# A nanobody against a histidine-pathway isomerase, swap by swap

The starting design was a 114-residue nanobody set against a gammaproteobacterial 1-(5-phosphoribosyl)-5-((5-phosphoribosylamino)methylideneamino)imidazole-4-carboxamide isomerase, possibly just one domain of it.

Target: MTPTTVKFHKGAGSLELAYSDESRFTLSGEFLRVHSPSAEVRGHGPGEEVLQHGKNNVKISSLEAAGHYALLIHFDDGHNTGIYSWSYLKELCDQQEEYWEKYLSMLNDAGLSRDPEEQALKFFNP

Starting nanobody: QVQLQESGGGLVQAGGSLRLSCAASGSLGSGFLMGWYRQAPGKQREFVAISDEDEGLVAGSVKGRFTISRDNAKNTVYLQMNSLEPEDTAVYYCNVIDGATSYWGQGTQVTVSA

In silico complex, binder last:
């Protein structure tokens, strides 16, 4: 499903999508970054998933059209390999809460954090 | 169900050229993307190029050296790789994006010797 509105919020580094049924969603840079299709698809992907962490400050830096059916999203951490189809973006919109909760659970189970600074503190040598 | 057949990989000397191809068969929608990712040993799979029926996008790291094109009648995508460097050594994967579904080829090895 193709959105009727696509807004890049430069200050927040987020993506706003609206659809013909008047639904409206905001996807954070972090959410998009940790669900990048080039990094992995959760749970049922090709088996080469890499759990992303330390990304709570990541913002979208720019967008490029990838033909007529997708966006290449550039992130301010240098990640720029994700092709987000309009259909995948709709899936992310519809499943945002569920995917976010699963991501946080996976971080907790792995002993990892969204905060890049917290991991640096854990390795502080007394 | 979509099936992808890749060809064109191999061993080449630095400065040389290769042309990869990937033919898609099966049930595809009216608007889909075809392209290429690559994965070097010990690295994450990275975007190389992608195209719909009209327009392509090539990753900045290979812009000017790699060109993507499609034969829409055959549902076949091509990656022309020129001025190859040892850093281009990787398994190259065909990718088809049809709606929210992504299909991947089995990969073809490209090795660029110094």
């Amino acid at each position: 499903m193709t959105p009727t509105t696509v807004k890049f919020h430069k200050g927040a580094g987020s993506l706003e999508l609206a659809y013909s049924d008047e639904s409206r969603f905001t996807l954070s840079g972090e959410f998009l970054r940790v669900h990048s299709p080039s990094a992995e698809v959760r749970g049922h992907g090709p088996g080469e998933e890499v759990l992303q962490h330390g990304k709570n400050n990541v913002k979208i830096s720019s967008l490029e059209a990838a033909g007529h059916y997708a966006l290449l999203i550039h992130f301010d951490d240098g990640h720029n390999t994700g092709i987000y189809s309009w259909s995948y973006l709709k899936e992310l919109c519809d499943q945002q809460e569920e995917y976010w909760e699963k991501y946080l659970s996976m971080l907790n189970d792995a002993g990892l954090s969204r905060d890049p600074e917290e991991q640096a503190l854990k390795f502080f040598n007394p | 169900q979509v099936q992808l057949q890749e060809s064109g990989g191999g061993l080449v000397q630095a400065g040389g050229s290769l042309r990869l191809s990937c033919a898609a068969s099966g049930s595809l929608g009216s608007g889909f993307l075809m392209g290429w990712y690559r994965q070097a040993p010990g690295k994450q799979r990275e975007f190389v190029a992608i195209s719909d029926e009209d327009e392509g996008l090539v990753a900045g790291s290979v812009k000017g050296r790699f060109t993507i094109s499609r034969d829409n009648a055959k549902n076949t995508v091509y990656l022309q790789m020129n001025s190859l460097e040892p850093e281009d050594t990787a398994v190259y994967y065909c990718n088809v994006i049809d709606g929210a579904t992504s299909y991947w080829g089995q990969g073809t090895q490209v090795t660029v010797s110094a």

Numbering is sequential along each chain rather than by an antibody scheme. All structures and binding verdicts here came from computation, not experiment.

The nanobody's CDR2 lay along the target's Gly67–His68–Tyr69 stretch, with CDR1 also against Tyr69. Binder Phe47, Ile50 and Ile97 gathered around target Ile83, framework Tyr37 hydrogen-bonded to the backbone of target Thr81, and CDR3 reached target Ser85 and Tyr88.

Each round swapped nanobody residues in the reference, the best design so far, and was judged against it.

## Round 1: phenylalanine 32 to leucine, aspartate 52 to serine, aspartate 54 to asparagine

Predicted binding was sharply reduced, and no pose could be trusted. Phe32 in CDR1 had only grazed target Tyr69, but both CDR2 aspartates lay against target His68, with Asp52 hydrogen-bonding to its backbone and side chain. Removing their charges may have hurt, though the swaps cannot be separated.

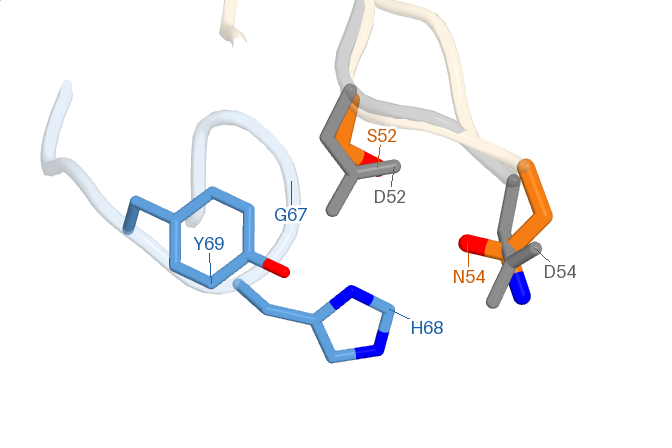
Aspartate 52 to serine and aspartate 54 to asparagine overlaid on the earlier pose, with old side chains gray, new ones orange and target Gly67, His68 and Tyr69 blue. Throughout, dashed lines are the polar contacts of just the one model drawn; the text counts only contacts that most of the models share.

## Round 2: glycine 99 to tyrosine

This variant badly underperformed in silico and found no reliable placement. Gly99 in CDR3 had hydrogen-bonded to target Ser85 through its backbone, which tyrosine could also do, so the contacts leave the result unexplained.

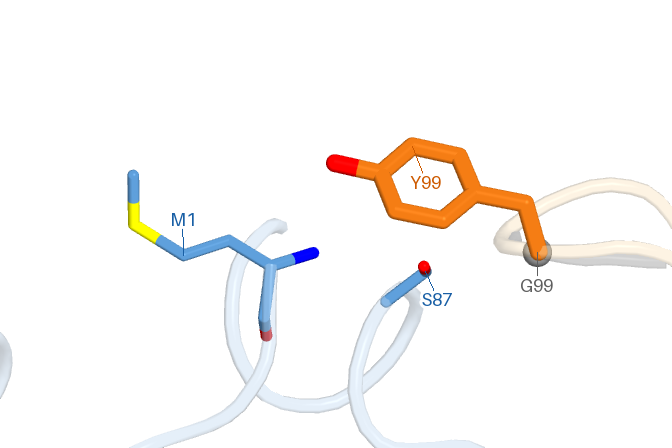
Glycine 99 to tyrosine, overlaid on the earlier pose near target Ser87.

## Round 3: leucine 33 to asparagine

Predicted binding fell steeply, leaving the pose uncertain. Leu33 in CDR1 had rested against target Tyr69, and a polar amide is probably a poor substitute for hydrocarbon beside that ring.

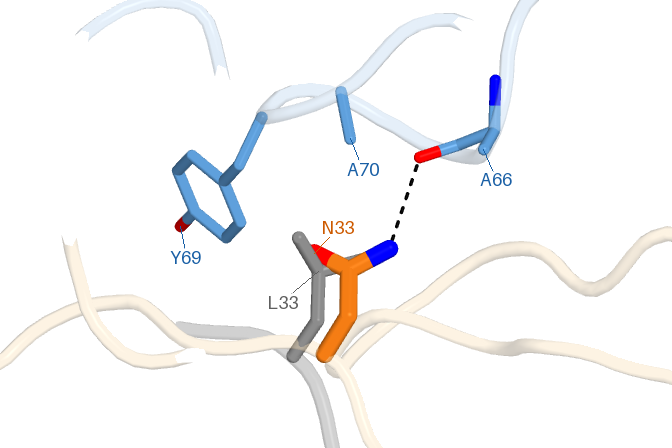
Leucine 33 to asparagine near target Ala66, Tyr69 and Ala70.

## Round 4: glycine 31 to tryptophan, isoleucine 50 to arginine, glutamate 55 to glutamine

The trio greatly underperformed in silico, with no dependable pose. Gly31 in CDR1 had brushed target Tyr69, while Ile50 and Glu55 in CDR2 met target Ile83 and His68. Putting a charge against hydrophobic Ile83 is one plausible culprit.

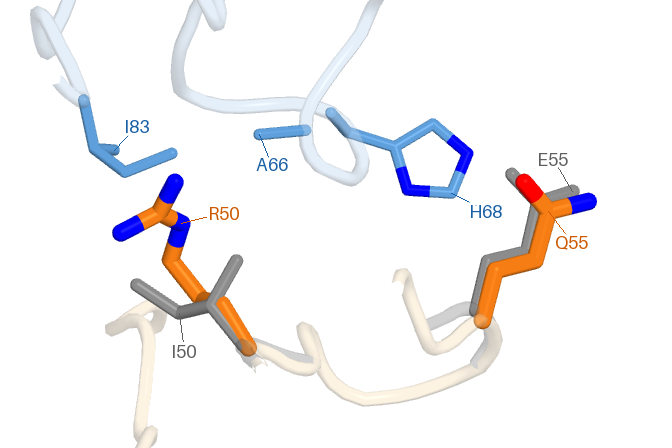
Isoleucine 50 to arginine and glutamate 55 to glutamine, overlaid on the earlier pose by target His68 and Ile83.

## Round 5: glycine 31 to serine, isoleucine 50 to valine, leucine 57 to phenylalanine

Predicted binding was much reduced and the docking doubtful. Valine offered less reach toward target Ile83, and phenylalanine brought a rigid ring where CDR2's Leu57 had fitted against target Ala66 and Leu72. Either could have disturbed the packing.

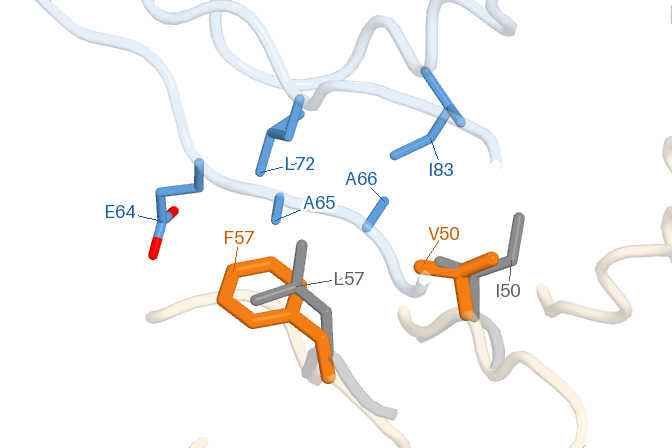
Leucine 57 to phenylalanine and isoleucine 50 to valine, overlaid on the earlier pose by target Ala66, Leu72 and Ile83.

## Round 6: serine 30 to glutamate, aspartate 52 to asparagine, alanine 100 to valine

These swaps underperformed heavily in silico and gave no credible complex. Ser30 in CDR1 was peripheral, and Ala100 in CDR3 had touched target Tyr88. Asparagine keeps Asp52's shape but turns an acceptor into a donor, perhaps upsetting its bonds to target His68.

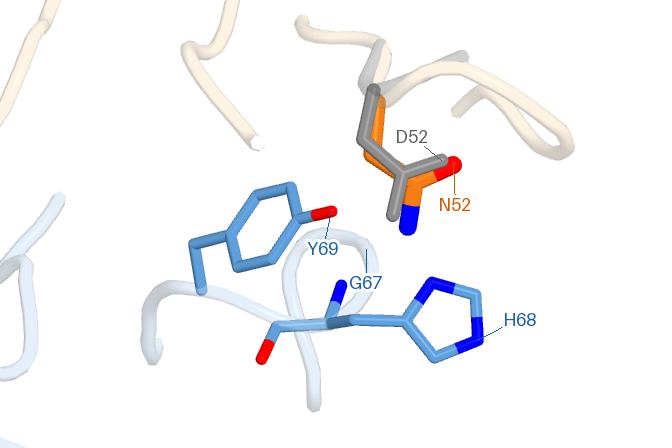
Aspartate 52 to asparagine, overlaid on the earlier pose by target Gly67, His68 and Tyr69.

## Round 7: glutamate 53 to tryptophan, leucine 57 to tryptophan, isoleucine 97 to histidine

A large drop in predicted binding followed, with the pose unresolved. Glu53 in CDR2 had hydrogen-bonded to target Tyr69, while Leu57 and CDR3's Ile97 covered target Leu72 and Ile83. Rings replaced all three, so no single cause stands out.

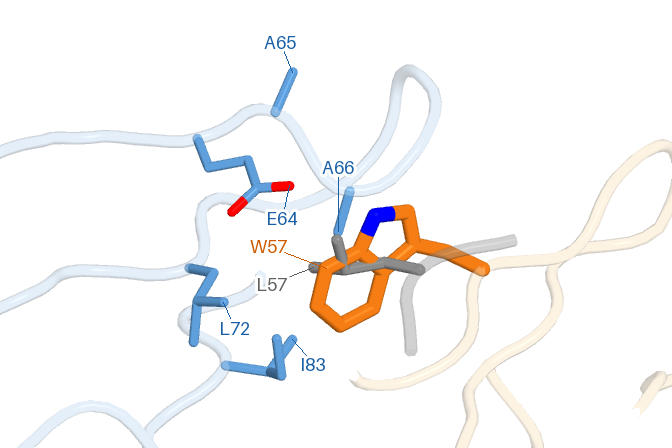
Leucine 57 to tryptophan near target Ala66, Leu72 and Ile83.

## Round 8: aspartate 52 to glycine, aspartate 54 to tyrosine, alanine 100 to leucine

Predicted binding was severely reduced, without a believable pose. Glycine deleted the carboxylate that held target His68, a likely cost, while bulkier residues arrived beside that histidine and target Tyr88.

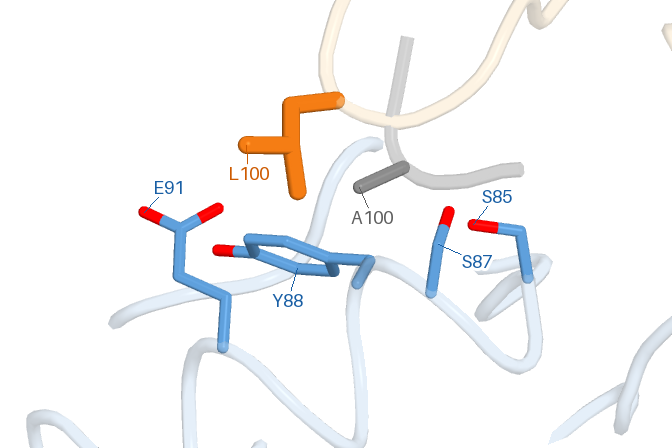
Alanine 100 to leucine near target Ser87, Tyr88 and Glu91.

## Round 9: glycine 31 to methionine, valine 58 to isoleucine, glycine 99 to tyrosine

This combination outperformed the reference in silico and replaced it. Met31 settled against target Tyr69, as suits a flexible hydrophobic chain beside a ring. Tyr99 kept the backbone bond to target Ser85 and added contact with Ser87, while position 58 in CDR2 still made no lasting contact. Since Tyr99 alone had fared badly, its value apparently depended on one or both companions.

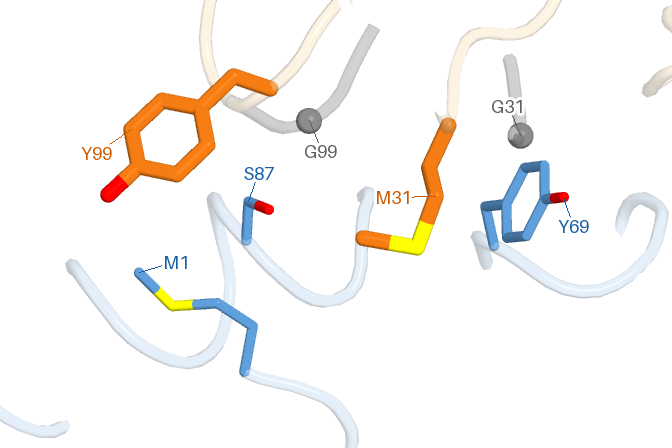
Glycine 99 to tyrosine and glycine 31 to methionine, with target Ser87 and Tyr69.

## Round 10: methionine 31 to serine, isoleucine 50 to tyrosine, tyrosine 99 to aspartate

The variant underperformed by a wide margin in silico, its placement unsure. It shortened the side chains that had just reached target Tyr69 and Ser87 and put a large ring by Ile83; any of these could have mattered.

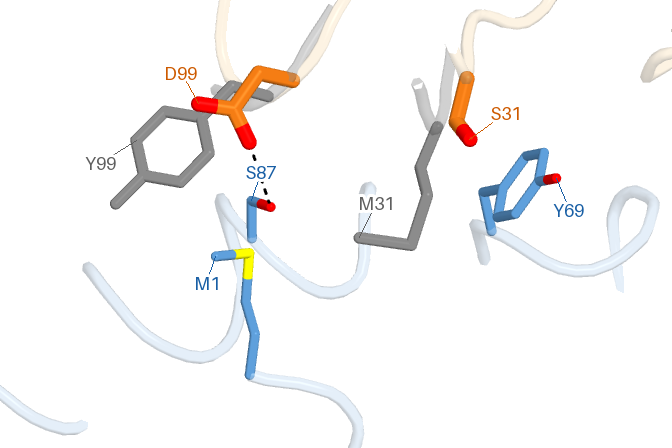
Tyrosine 99 to aspartate and methionine 31 to serine, with target Ser87 and Tyr69.

## Round 11: leucine 33 to phenylalanine

Predicted binding was greatly reduced, and no convincing pose emerged. Leu33 had been nestled against target Tyr69 and Ala70. With asparagine also disfavored, the site seemed to need leucine's shape as well as its hydrophobicity.

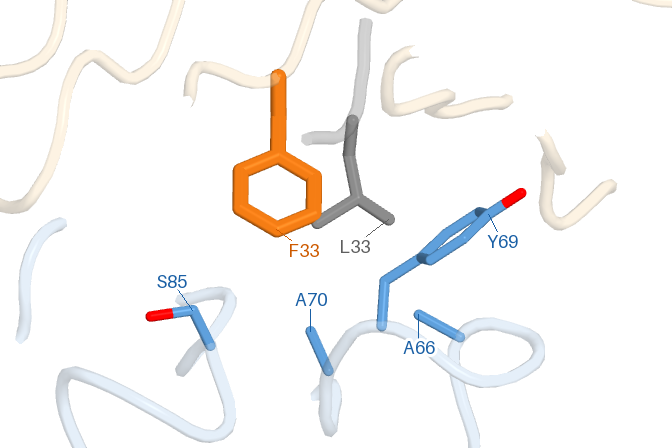
Leucine 33 to phenylalanine near target Ala66, Tyr69 and Ala70.

## Round 12: alanine 100 to serine

Predicted binding improved, making this the reference. Like alanine, Ser100 leaned on target Tyr88, but it also hydrogen-bonded to that residue's backbone, to target Glu91 and, through its own backbone, to target Arg42. A small hydroxyl apparently suited this polar edge, although binder Leu33 lost contact with target Tyr69.

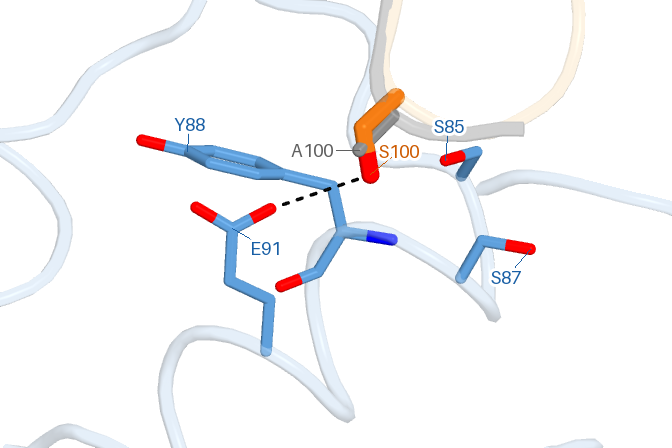
Alanine 100 to serine beside target Tyr88 and Glu91.

## Round 13: leucine 57 to tyrosine

The swap markedly underperformed in silico and left the docking in doubt. Leu57 had sat among target Glu64, Ala66 and Leu72, where a long, flat ring probably fitted poorly.

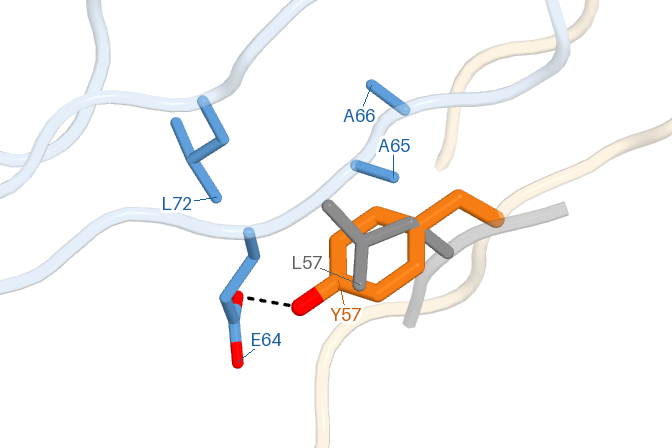
Leucine 57 to tyrosine near target Glu64, Ala66 and Leu72.

## Round 14: methionine 31 to leucine, glutamate 55 to aspartate, serine 100 to leucine

Predicted binding dropped far below the reference's, with no trustworthy pose. The first two swaps, facing target Tyr69 and His68, were conservative. Leu100 lacked serine's hydroxyl and added bulk near target Glu91, a possible but unisolated cause.

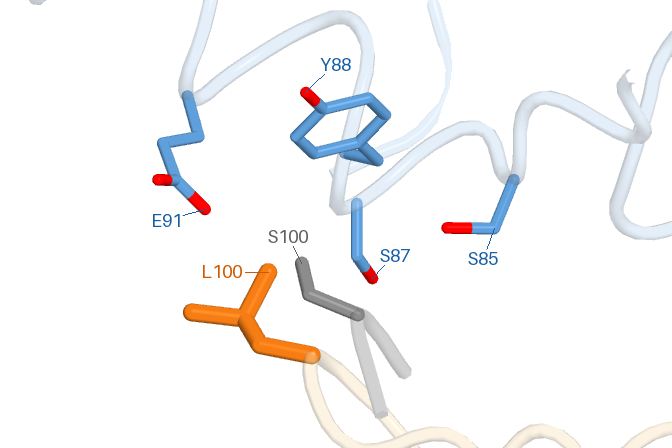
Serine 100 to leucine beside target Tyr88 and Glu91.

## Round 15: aspartate 54 to asparagine, glutamate 55 to leucine, leucine 57 to asparagine

This set strongly underperformed in silico and could not be placed reliably. It neutralized two acids beside target His68, including Asp54, by then hydrogen-bonded to it, and set an amide against target Leu72. Either change in character might have been costly.

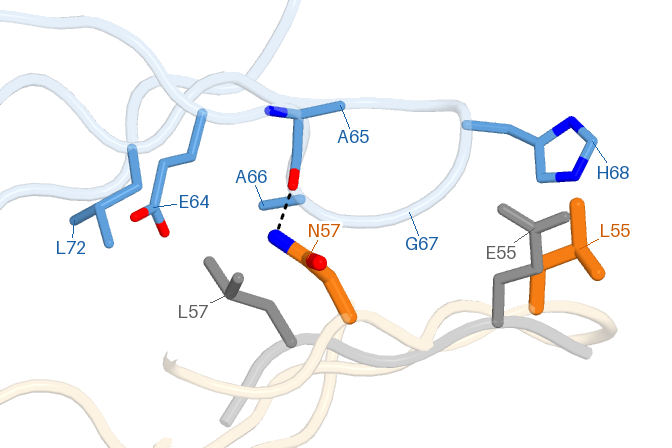
Leucine 57 to asparagine and glutamate 55 to leucine, near target Ala66, His68 and Leu72.

## Round 16: aspartate 54 to threonine, glutamate 55 to aspartate, serine 100 to proline

Predicted binding was improved, and all three swaps were carried forward. Thr54 only skimmed target His68, but the shorter acid at 55 took over the hydrogen bond. Pro100 kept none of serine's contacts; instead, Tyr99 gave up target Ser85, met Tyr88 and hydrogen-bonded to Glu91. Proline may have reshaped CDR3, though no swap can be credited alone.

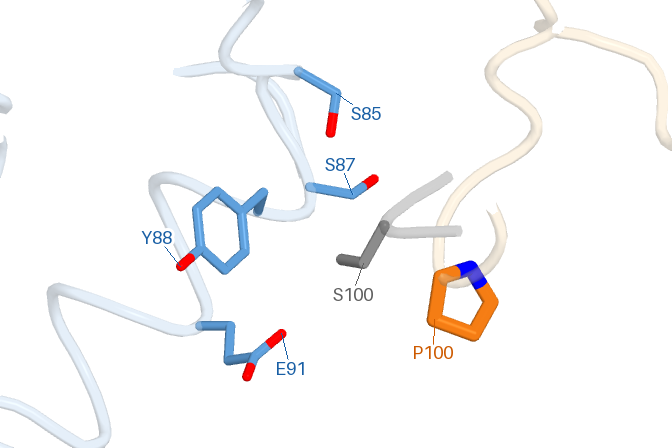
Serine 100 to proline near target Ser85, Tyr88 and Glu91.

## Round 17: leucine 33 to isoleucine, aspartate 52 to leucine, aspartate 55 to threonine

The design underperformed drastically in silico, lacking a settled pose. Both aspartates bonded to target His68 were gone, and the side chain against target Tyr69 branched differently. The lost bonds seem a likely contributor.

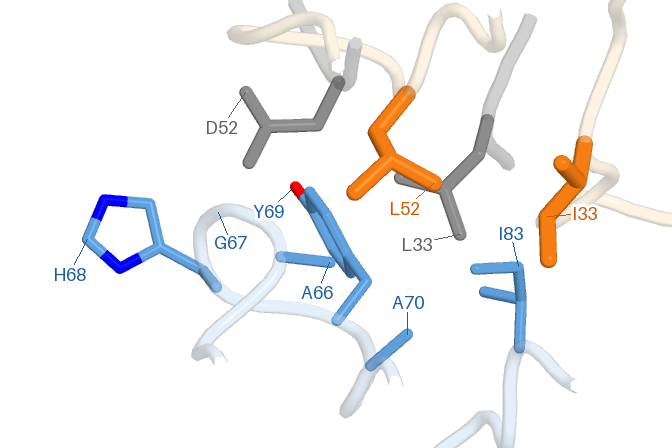
Aspartate 52 to leucine and leucine 33 to isoleucine, near target His68 and Tyr69.

## Round 18: aspartate 52 to leucine, leucine 57 to tyrosine, isoleucine 97 to leucine

Predicted binding was far weaker and the pose ambiguous. Leucine could not reproduce Asp52's bonds to target His68, and Tyr57 had already been disfavored alone, so little could be learned about Leu97 against target Ile83.

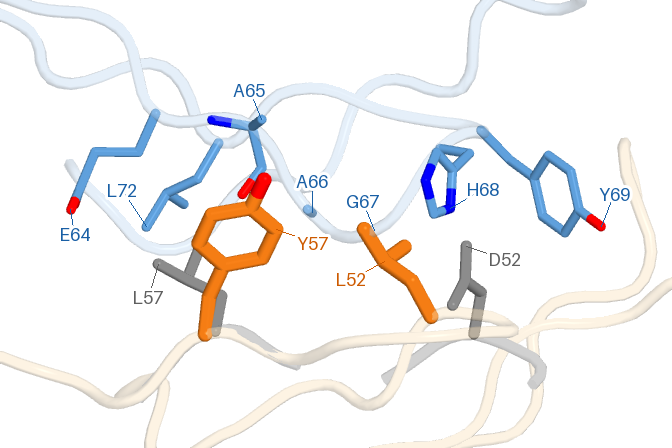
Leucine 57 to tyrosine and aspartate 52 to leucine, overlaid on the earlier pose by target His68 and Leu72.

## Round 19: leucine 57 to phenylalanine

Predicted binding was heavily reduced, with no secure placement. Phenylalanine lacks tyrosine's hydroxyl, so the ring itself was probably the misfit among target Glu64, Ala66 and Leu72.

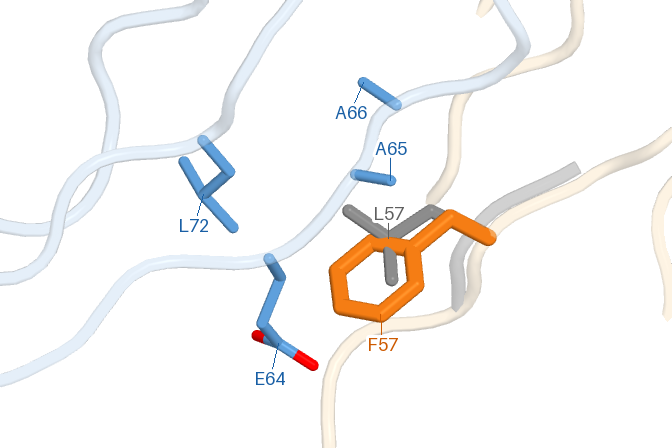
Leucine 57 to phenylalanine, overlaid on the earlier pose by target Glu64, Ala66 and Leu72.

## The final design and what the target wants

The round 16 design was the overall best. It carried Met31, Thr54, Asp55, Ile58, Tyr99 and Pro100, far outperformed the start in silico, and had a confidently modelled interface.

Final nanobody: QVQLQESGGGLVQAGGSLRLSCAASGSLGSMFLMGWYRQAPGKQREFVAISDETDGLIAGSVKGRFTISRDNAKNTVYLQMNSLEPEDTAVYYCNVIDYPTSYWGQGTQVTVSA

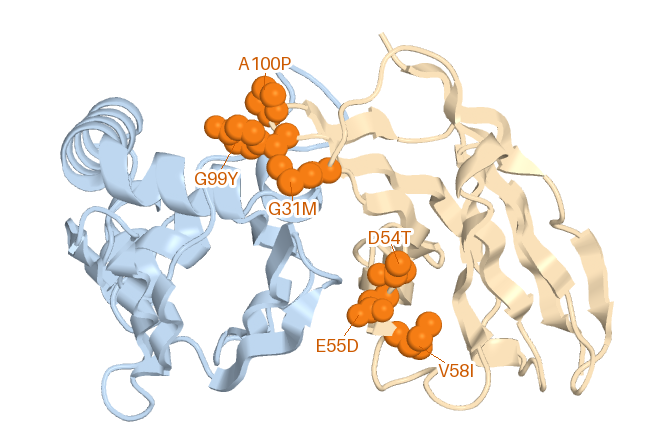
The final complex, with the target pale blue, the binder pale orange and side chains that differ from the start as orange spheres.

The predictions favor acids around the target's His68–Tyr69 loop: Asp52 and Asp55 bonding to the histidine, and Glu53 to the tyrosine. Every variant that replaced Asp52 underperformed, though always alongside other swaps. They also favor binder Met31 and Leu33 against target Tyr69, and hydrophobic cover from Phe47, Ile50, Leu57 and Ile97 over target Ala66, Leu72 and Ile83.

At the target's Ser87–Glu91 helix, the predictions favor a hydroxyl that reaches Glu91, from either Ser100 or Tyr99 beside Pro100, with the caution that Tyr99 worked only in combination. The clearest things to avoid, each tested singly, are phenylalanine or tyrosine at binder position 57 and asparagine or phenylalanine at 33.